# Minibinder variants against a DUF5076 domain-containing protein

The target is a DUF5076 domain-containing protein from Pseudomonadota.

Target sequence: MKSISDRAEVSIDFPDKAYMGAFGRESGFDVKVEPDEVLLRIVRAGEERREVAVHLHYYLLGDILKELGRGLAEHGFLDDAHLHALQAGADALTQALKESKPSKG

Starting binder sequence: GPTFRVDAIEMVIWVKTEAAIRAIRDRLRPIFQAFADAQDGTLEAEIERLDEPASSKGEHPYRLTFTIRREVPQ

The two are predicted to dock like this:
């Protein structure tokens, strides 16, 4: 479980306790890479802990990354620190994909 | 041959009653249904009561899961 570097927020619009809350530096995240999907889990510990776990099939994850790229290309609103962090993550992912070979036969 | 795409979101939410978690599921269902429809997928929603002690406020943890299944051609 790695600490969240800044903040994540899960906004769910319901009147009682639907808001899953902000996940800040006191919260953690985990990424589990599976054959067909990525599991992204975000946890805020406590007496009434909050957990969100998203199972993203690789086709959907790819679509999400494409949409993120499209949105960033259309809007130049990232500051330098955020851009650097995103670039570092993108570089790591790109390198990993280049080193991976499909092994399904 | 065709394969299946399965995507899901699991949420652990502490509420006082089962009726409260069912209301949350019903309020969220249209949001995830719209996403499923856009992908020609089917939506399934599940509620599981987790086996953990109640909080000091008398709340109980539930896992609410929305799953979208879609068949993809090869």
């Amino acid at each position: 479980m790695k600490s969240i570097s800044d903040r994540a927020e899960v906004s769910i619009d319901f009147p009682d306790k639907a808001y899953m809350g902000a996940f800040g530096r006191e919260s953690g995240f985990d990424v589990k890479v599976e054959p067909d999907e990525v599991l992204l889990r975000i946890v805020r510990a406590g007496e009434e802990r909050r957990e969100v776990a998203v199972h993203l099939h690789y086709y959907l994850l790819g679509d999400i990354l494409k949409e993120l790229g499209r949105g960033l290309a259309e809007h130049g609103f990232l500051d330098d620190a955020h851009l650097h962090a995103l670039q570092a993550g993108a570089d790591a992912l790109t390198q990993a994909l280049k080193e991976s070979k499909p092994s399904k036969g | 041959g065709p394969t299946f795409r399965v995507d899901a979101i699991e949420m652990v939410i502490w509420v006082k009653t089962e009726a409260a978690i069912r209301a949350i599921r019903d309020r969220l269902r249209p949001i995830f249904q719209a996403f499923a429809d856009a992908q020609d997928g089917t939506l399934e929603a599940e509620i599981e009561r987790l086996d953990e002690p109640a909080s000091s406020k008398g709340e109980h943890p539930y896992r609410l899961t929305f799953t979208i299944r879609r068949e993809v051609p090869q």

Every structure and every change in binding here is a prediction, not a measurement.

## Trial 1

Is predicted binding better after L28→F, or not?

Result: Not better; it's worse, and the starting design remains the current lead. In the binder's first helix, L28 rests against target I12 and F14. With phenylalanine, the binder cannot be placed reliably on the target. Both side chains are hydrophobic, so the ring's size or shape is the likely problem.

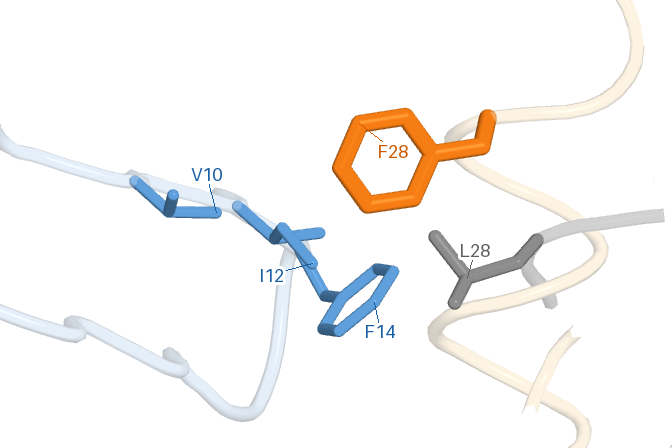
L28→F with target V10, I12 and F14, showing the old side chain in gray, the new one in orange and target residues in blue. Here and below, any dashes link polar atoms that lie close in one sampled model; the text follows the consensus of the predictions, so the two can differ.

## Trial 2

Is the E59→R variant worth pursuing for binding?

Result: Yes, it is predicted to bind better and becomes the current lead. The binder's loop glutamate pairs with target K17 but sits near the like-charged target E48. Arginine instead lies against E48 and forms a salt bridge with it. Turning repulsion into attraction probably outweighs losing both the K17 pairing and binder R27's contact with target P15.

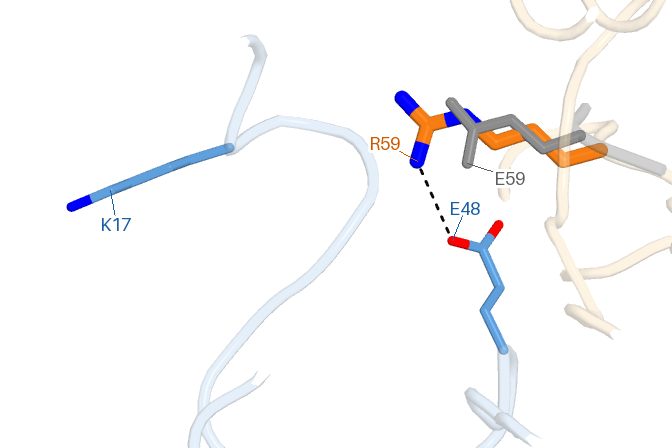
E59→R with target K17 and E48.

## Trial 3

Is modelled binding to the target worse or better with I31→G?

Result: Neither; it's about the same, so I31 stays. In this design, neither residue keeps a consistent target contact from this helix position, which may explain the tolerance.

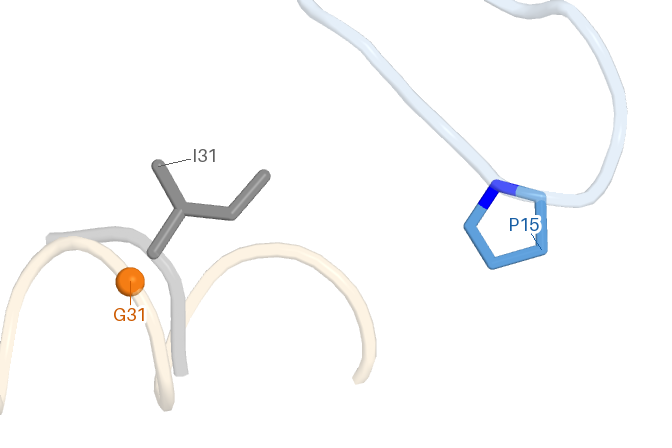
I31→G with target P15.

## Trial 4

Does A8→S make a better, worse or equivalent predicted binder?

Result: Roughly equivalent, and A8 stays. Both residues touch target H55 and hydrogen-bond to it backbone to backbone, an interaction that needs no particular side chain on the binder's first strand. Binder M11 loses contact with target M20 at no evident cost.

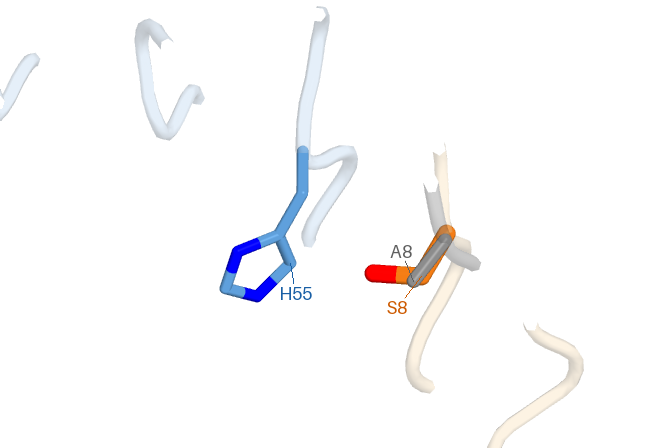
A8→S with target H55.

## Trial 5

Is computed binding better after M11→Y, or not?

Result: Not better; essentially unchanged, so M11 stays. On the binder's first strand, methionine touches target M20, whereas tyrosine meets target V52. One hydrophobic contact appears to substitute for another.

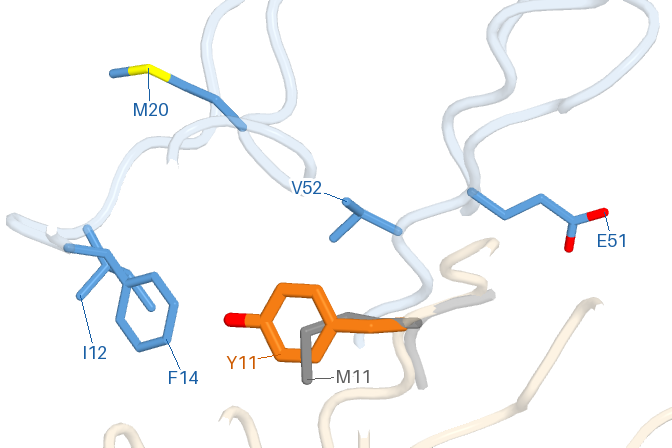
M11→Y with target I12, F14, M20, E51 and V52.

## Trial 6

Is the D7→F variant worth pursuing for binding?

Result: Yes, it is predicted to bind far better, and F7 joins R59 in the current lead. Aspartate, on the binder's first strand, hydrogen-bonds to the backbone of target H57 and touches H57 and L60. Phenylalanine gives up that bond and settles against target V54, L56 and L60. This nonpolar patch probably suits a hydrophobic ring much better than a charge.

Nearby, binder F4 gains contacts with target H57 and Y59, while binder R5 leaves Y59 and forms a salt bridge with target E37. These shifts may contribute too. Binder M11 loses its contact with target M20.

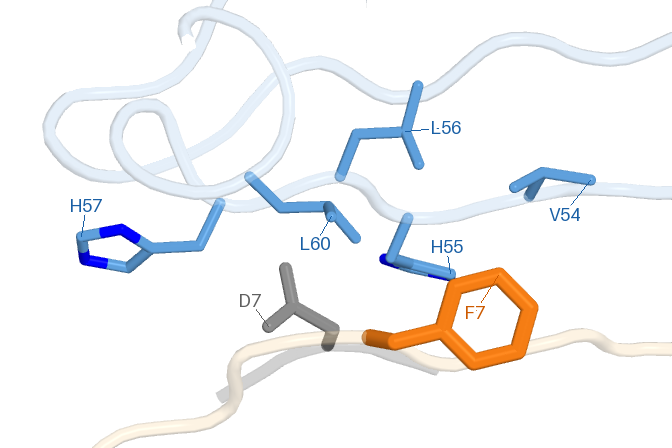
D7→F with target V54, H55, L56, H57 and L60.

## Trial 7

Is predicted binding worse or better with I31→G, now that the current lead carries F7?

Result: Neither; it's about the same, and I31 stays. Here the helix isoleucine does reach target I12. Glycine removes that contact, and binder E10 stops resting against target H55, so both contacts seem dispensable.

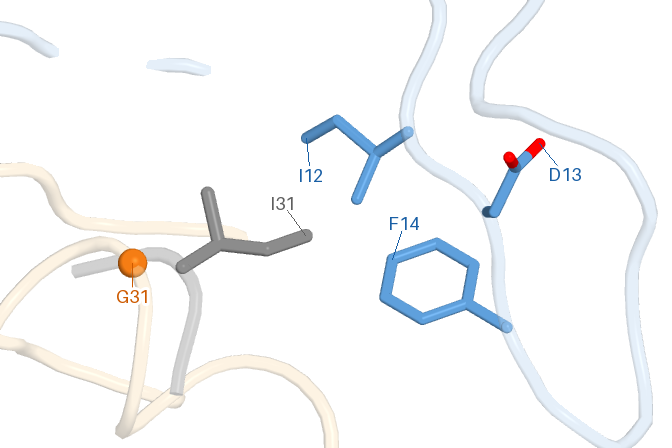
I31→G with target I12, D13 and F14.

## Trial 8

How does R27→Q compare in the predictions: better binder, worse binder or equivalent?

Result: About equivalent, so R27 stays. From the binder's first helix, arginine touches target F14 and A18 and forms a salt bridge with D16. Neutral glutamine keeps only the F14 contact, and binder M11 parts from target Y19. The salt bridge apparently adds little.

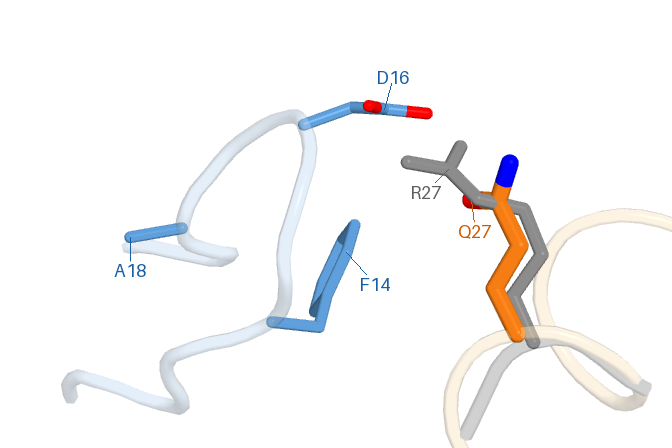
R27→Q with target F14, D16 and A18.

## Trial 9

Is binding expected to be better after R27→N, or not?

Result: Not better; much the same, and the current lead stands. Asparagine is shorter than glutamine, yet it too keeps target F14 while losing A18 and D16. This suggests that the helix position needs neither length nor positive charge.

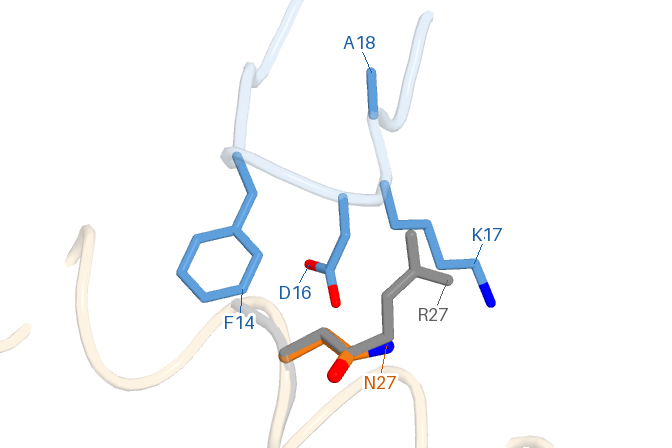
R27→N with target F14, D16, K17 and A18.

## Trial 10

Is the Q39→M variant worth pursuing for binding?

Result: Not for binding, which is predicted to be about unchanged. Q39, in the binder's first helix, only grazes target L60. Methionine is more hydrophobic but finds no lasting target contact, and the mutation is not kept.

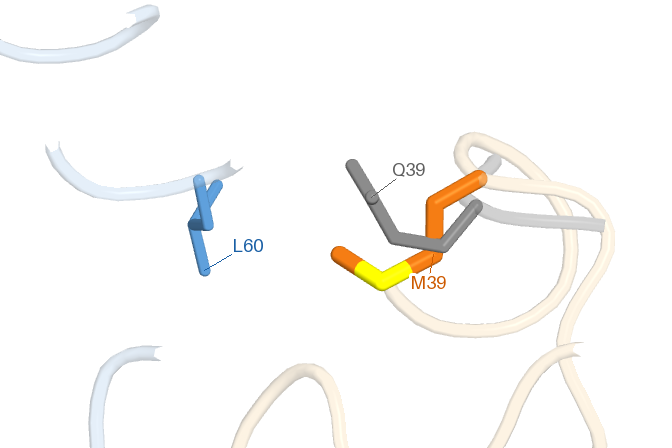
Q39→M with target L60.

## Trial 11

Is computed binding to the target worse or better with V12→Y?

Result: Neither; it holds about level, so V12 stays. On the binder's first strand, both residues lie against target E51 and share a backbone hydrogen bond with it. The larger ring gains no new partner. Binder R63 is no longer near the like-charged target R49, without evident benefit.

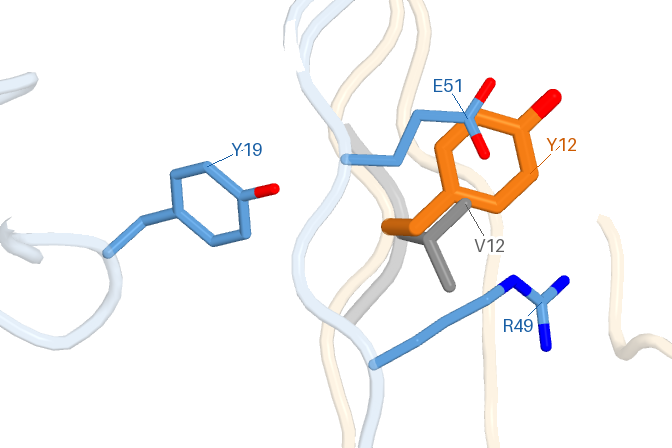
V12→Y with target Y19, R49 and E51.

## Trial 12

Does F7→Y make a better, worse or equivalent predicted binder?

Result: A far worse binder, so F7 stays. Tyrosine on this strand keeps target L60 but loses V54 and L56. Binder F4 also loses target H57 and Y59, and the salt bridge from binder R5 to target E37 disappears. The only addition is a hydroxyl, whose polarity or bulk probably keeps the ring from seating. Together with aspartate's showing, this suggests a site that disfavors polar groups.

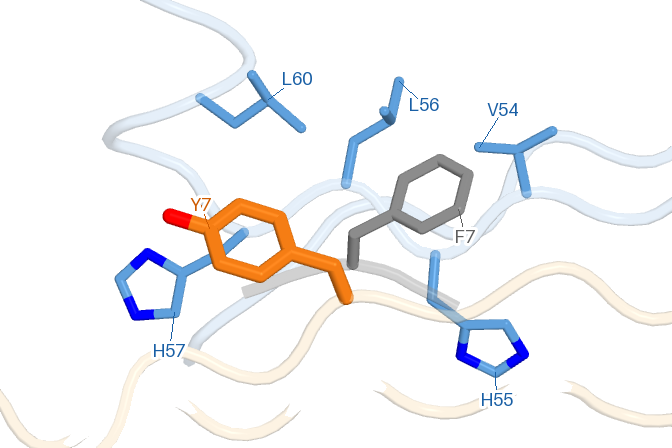
F7→Y with target V54, H55, L56, H57 and L60.

## Trial 13

Is modelled binding better after W14→F, or not?

Result: Not better; essentially unchanged, and W14 stays. This tryptophan on the binder's first strand touches target E48 and hydrogen-bonds to the backbone of target R49. Phenylalanine's ring cannot donate that bond but lies against both residues, so aromatic packing may be enough.

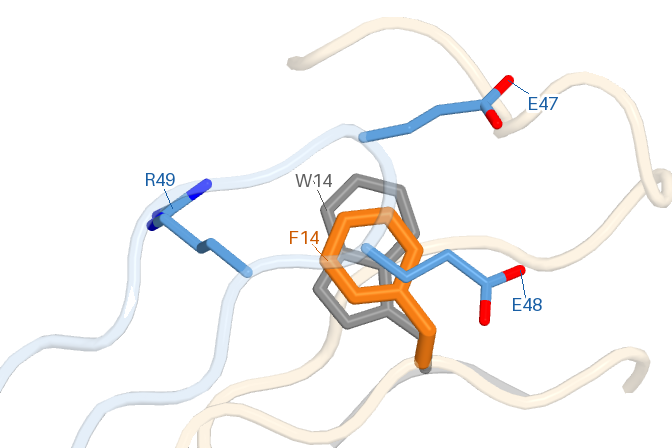
W14→F with target E47, E48 and R49.

## Trial 14

Is the E52→D variant worth pursuing for binding?

Result: Not for binding; the prediction is about the same, and E52 stays. Either acid in this binder loop forms a salt bridge with target R49, suggesting some freedom in length. Binder F4 loses target Y59, and binder R63 no longer sits near R49, with no clear net effect.

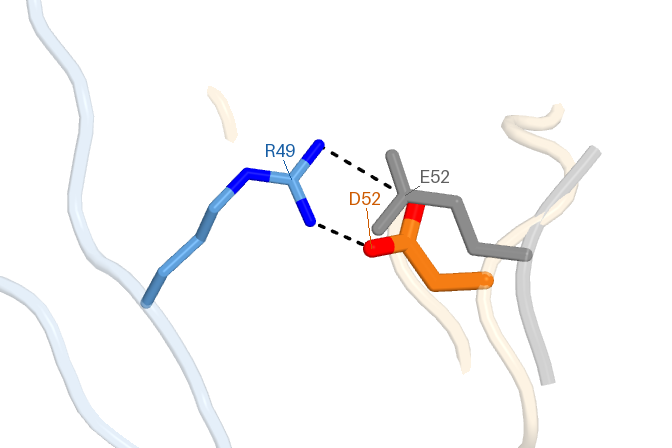
E52→D with target R49.

## Trial 15

Is predicted binding to the target worse or better with I31→Y?

Result: Neither; it's much the same, so the current lead stands. Tyrosine loses isoleucine's contact with target I12 and establishes no stable replacement. As with glycine, the outcome suggests that this helix position contributes little.

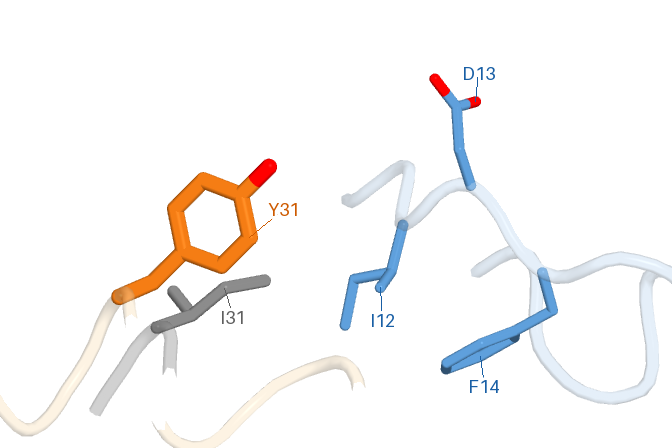
I31→Y with target I12, D13 and F14.

## Trial 16

How does S55→Y compare in the predictions: better binder, worse binder or equivalent?

Result: A far worse binder, and S55 stays. This small loop residue nestles against target E47 and E48 and hydrogen-bonds to E48. The tyrosine variant yields no trustworthy bound arrangement, so its contacts are unknown. A plausible reason is that the ring cannot fit where serine does, costing the loop its close approach.

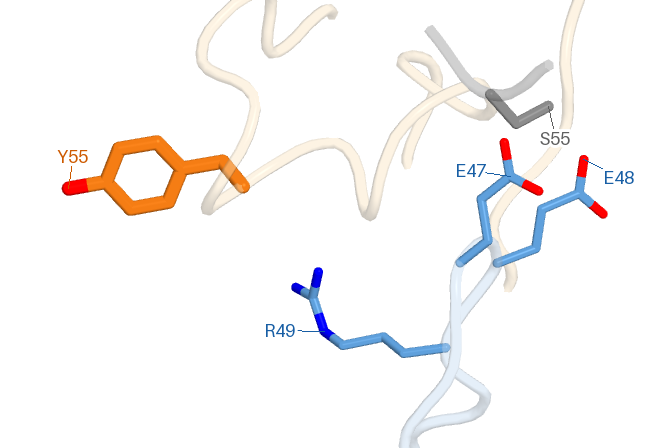
S55→Y, laid onto the earlier design's pose, with target E47, E48 and R49.

## Trial 17

Is computed binding better after K57→G, or not?

Result: Not better; about unchanged, so K57 stays. The binder's loop lysine merely brushes target E48 despite their opposite charges, so there is probably little to lose. Glycine holds no target contact, and binder M11 parts from target Y19.

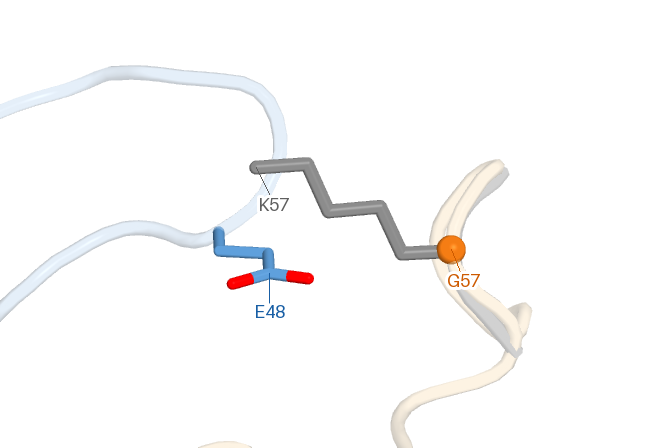
K57→G with target E48.

## Which design ranks highest?

The best design carries D7→F + E59→R. It is predicted to bind far better than the start, and its interface is modelled with confidence.

Final binder sequence: GPTFRVFAIEMVIWVKTEAAIRAIRDRLRPIFQAFADAQDGTLEAEIERLDEPASSKGRHPYRLTFTIRREVPQ

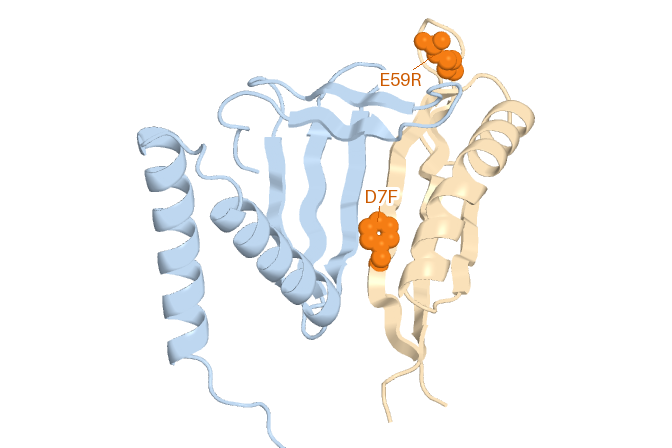
The whole final complex, with the target in pale blue, the binder in pale orange and side chains that differ from the start as orange spheres.

## What does this target want from a binder?

The predictions favor a binder strand paired with the target's own: the backbones of binder V6, A8, E10 and V12 bond to target H57, H55, A53 and E51, respectively. On that strand, position 7 does best with a nonpolar ring against target V54, L56 and L60. Aspartate and tyrosine both fare far worse there.

Beside target E47 and E48, the predictions favor a small hydrogen-bonding serine at binder position 55 and a positive arginine at 59. Either acid at binder position 52 pairs with target R49, and either tryptophan or phenylalanine serves at binder position 14. In the binder's helix, leucine at 28 suits the hydrophobic target pair I12 and F14.

Binder positions 8, 11, 12, 27, 31, 39 and 57 accept the mutations tried without clear gain. The choices to avoid, on these predictions, are a polar group at binder position 7, a negative charge at 59, and a bulky ring at 28 or 55.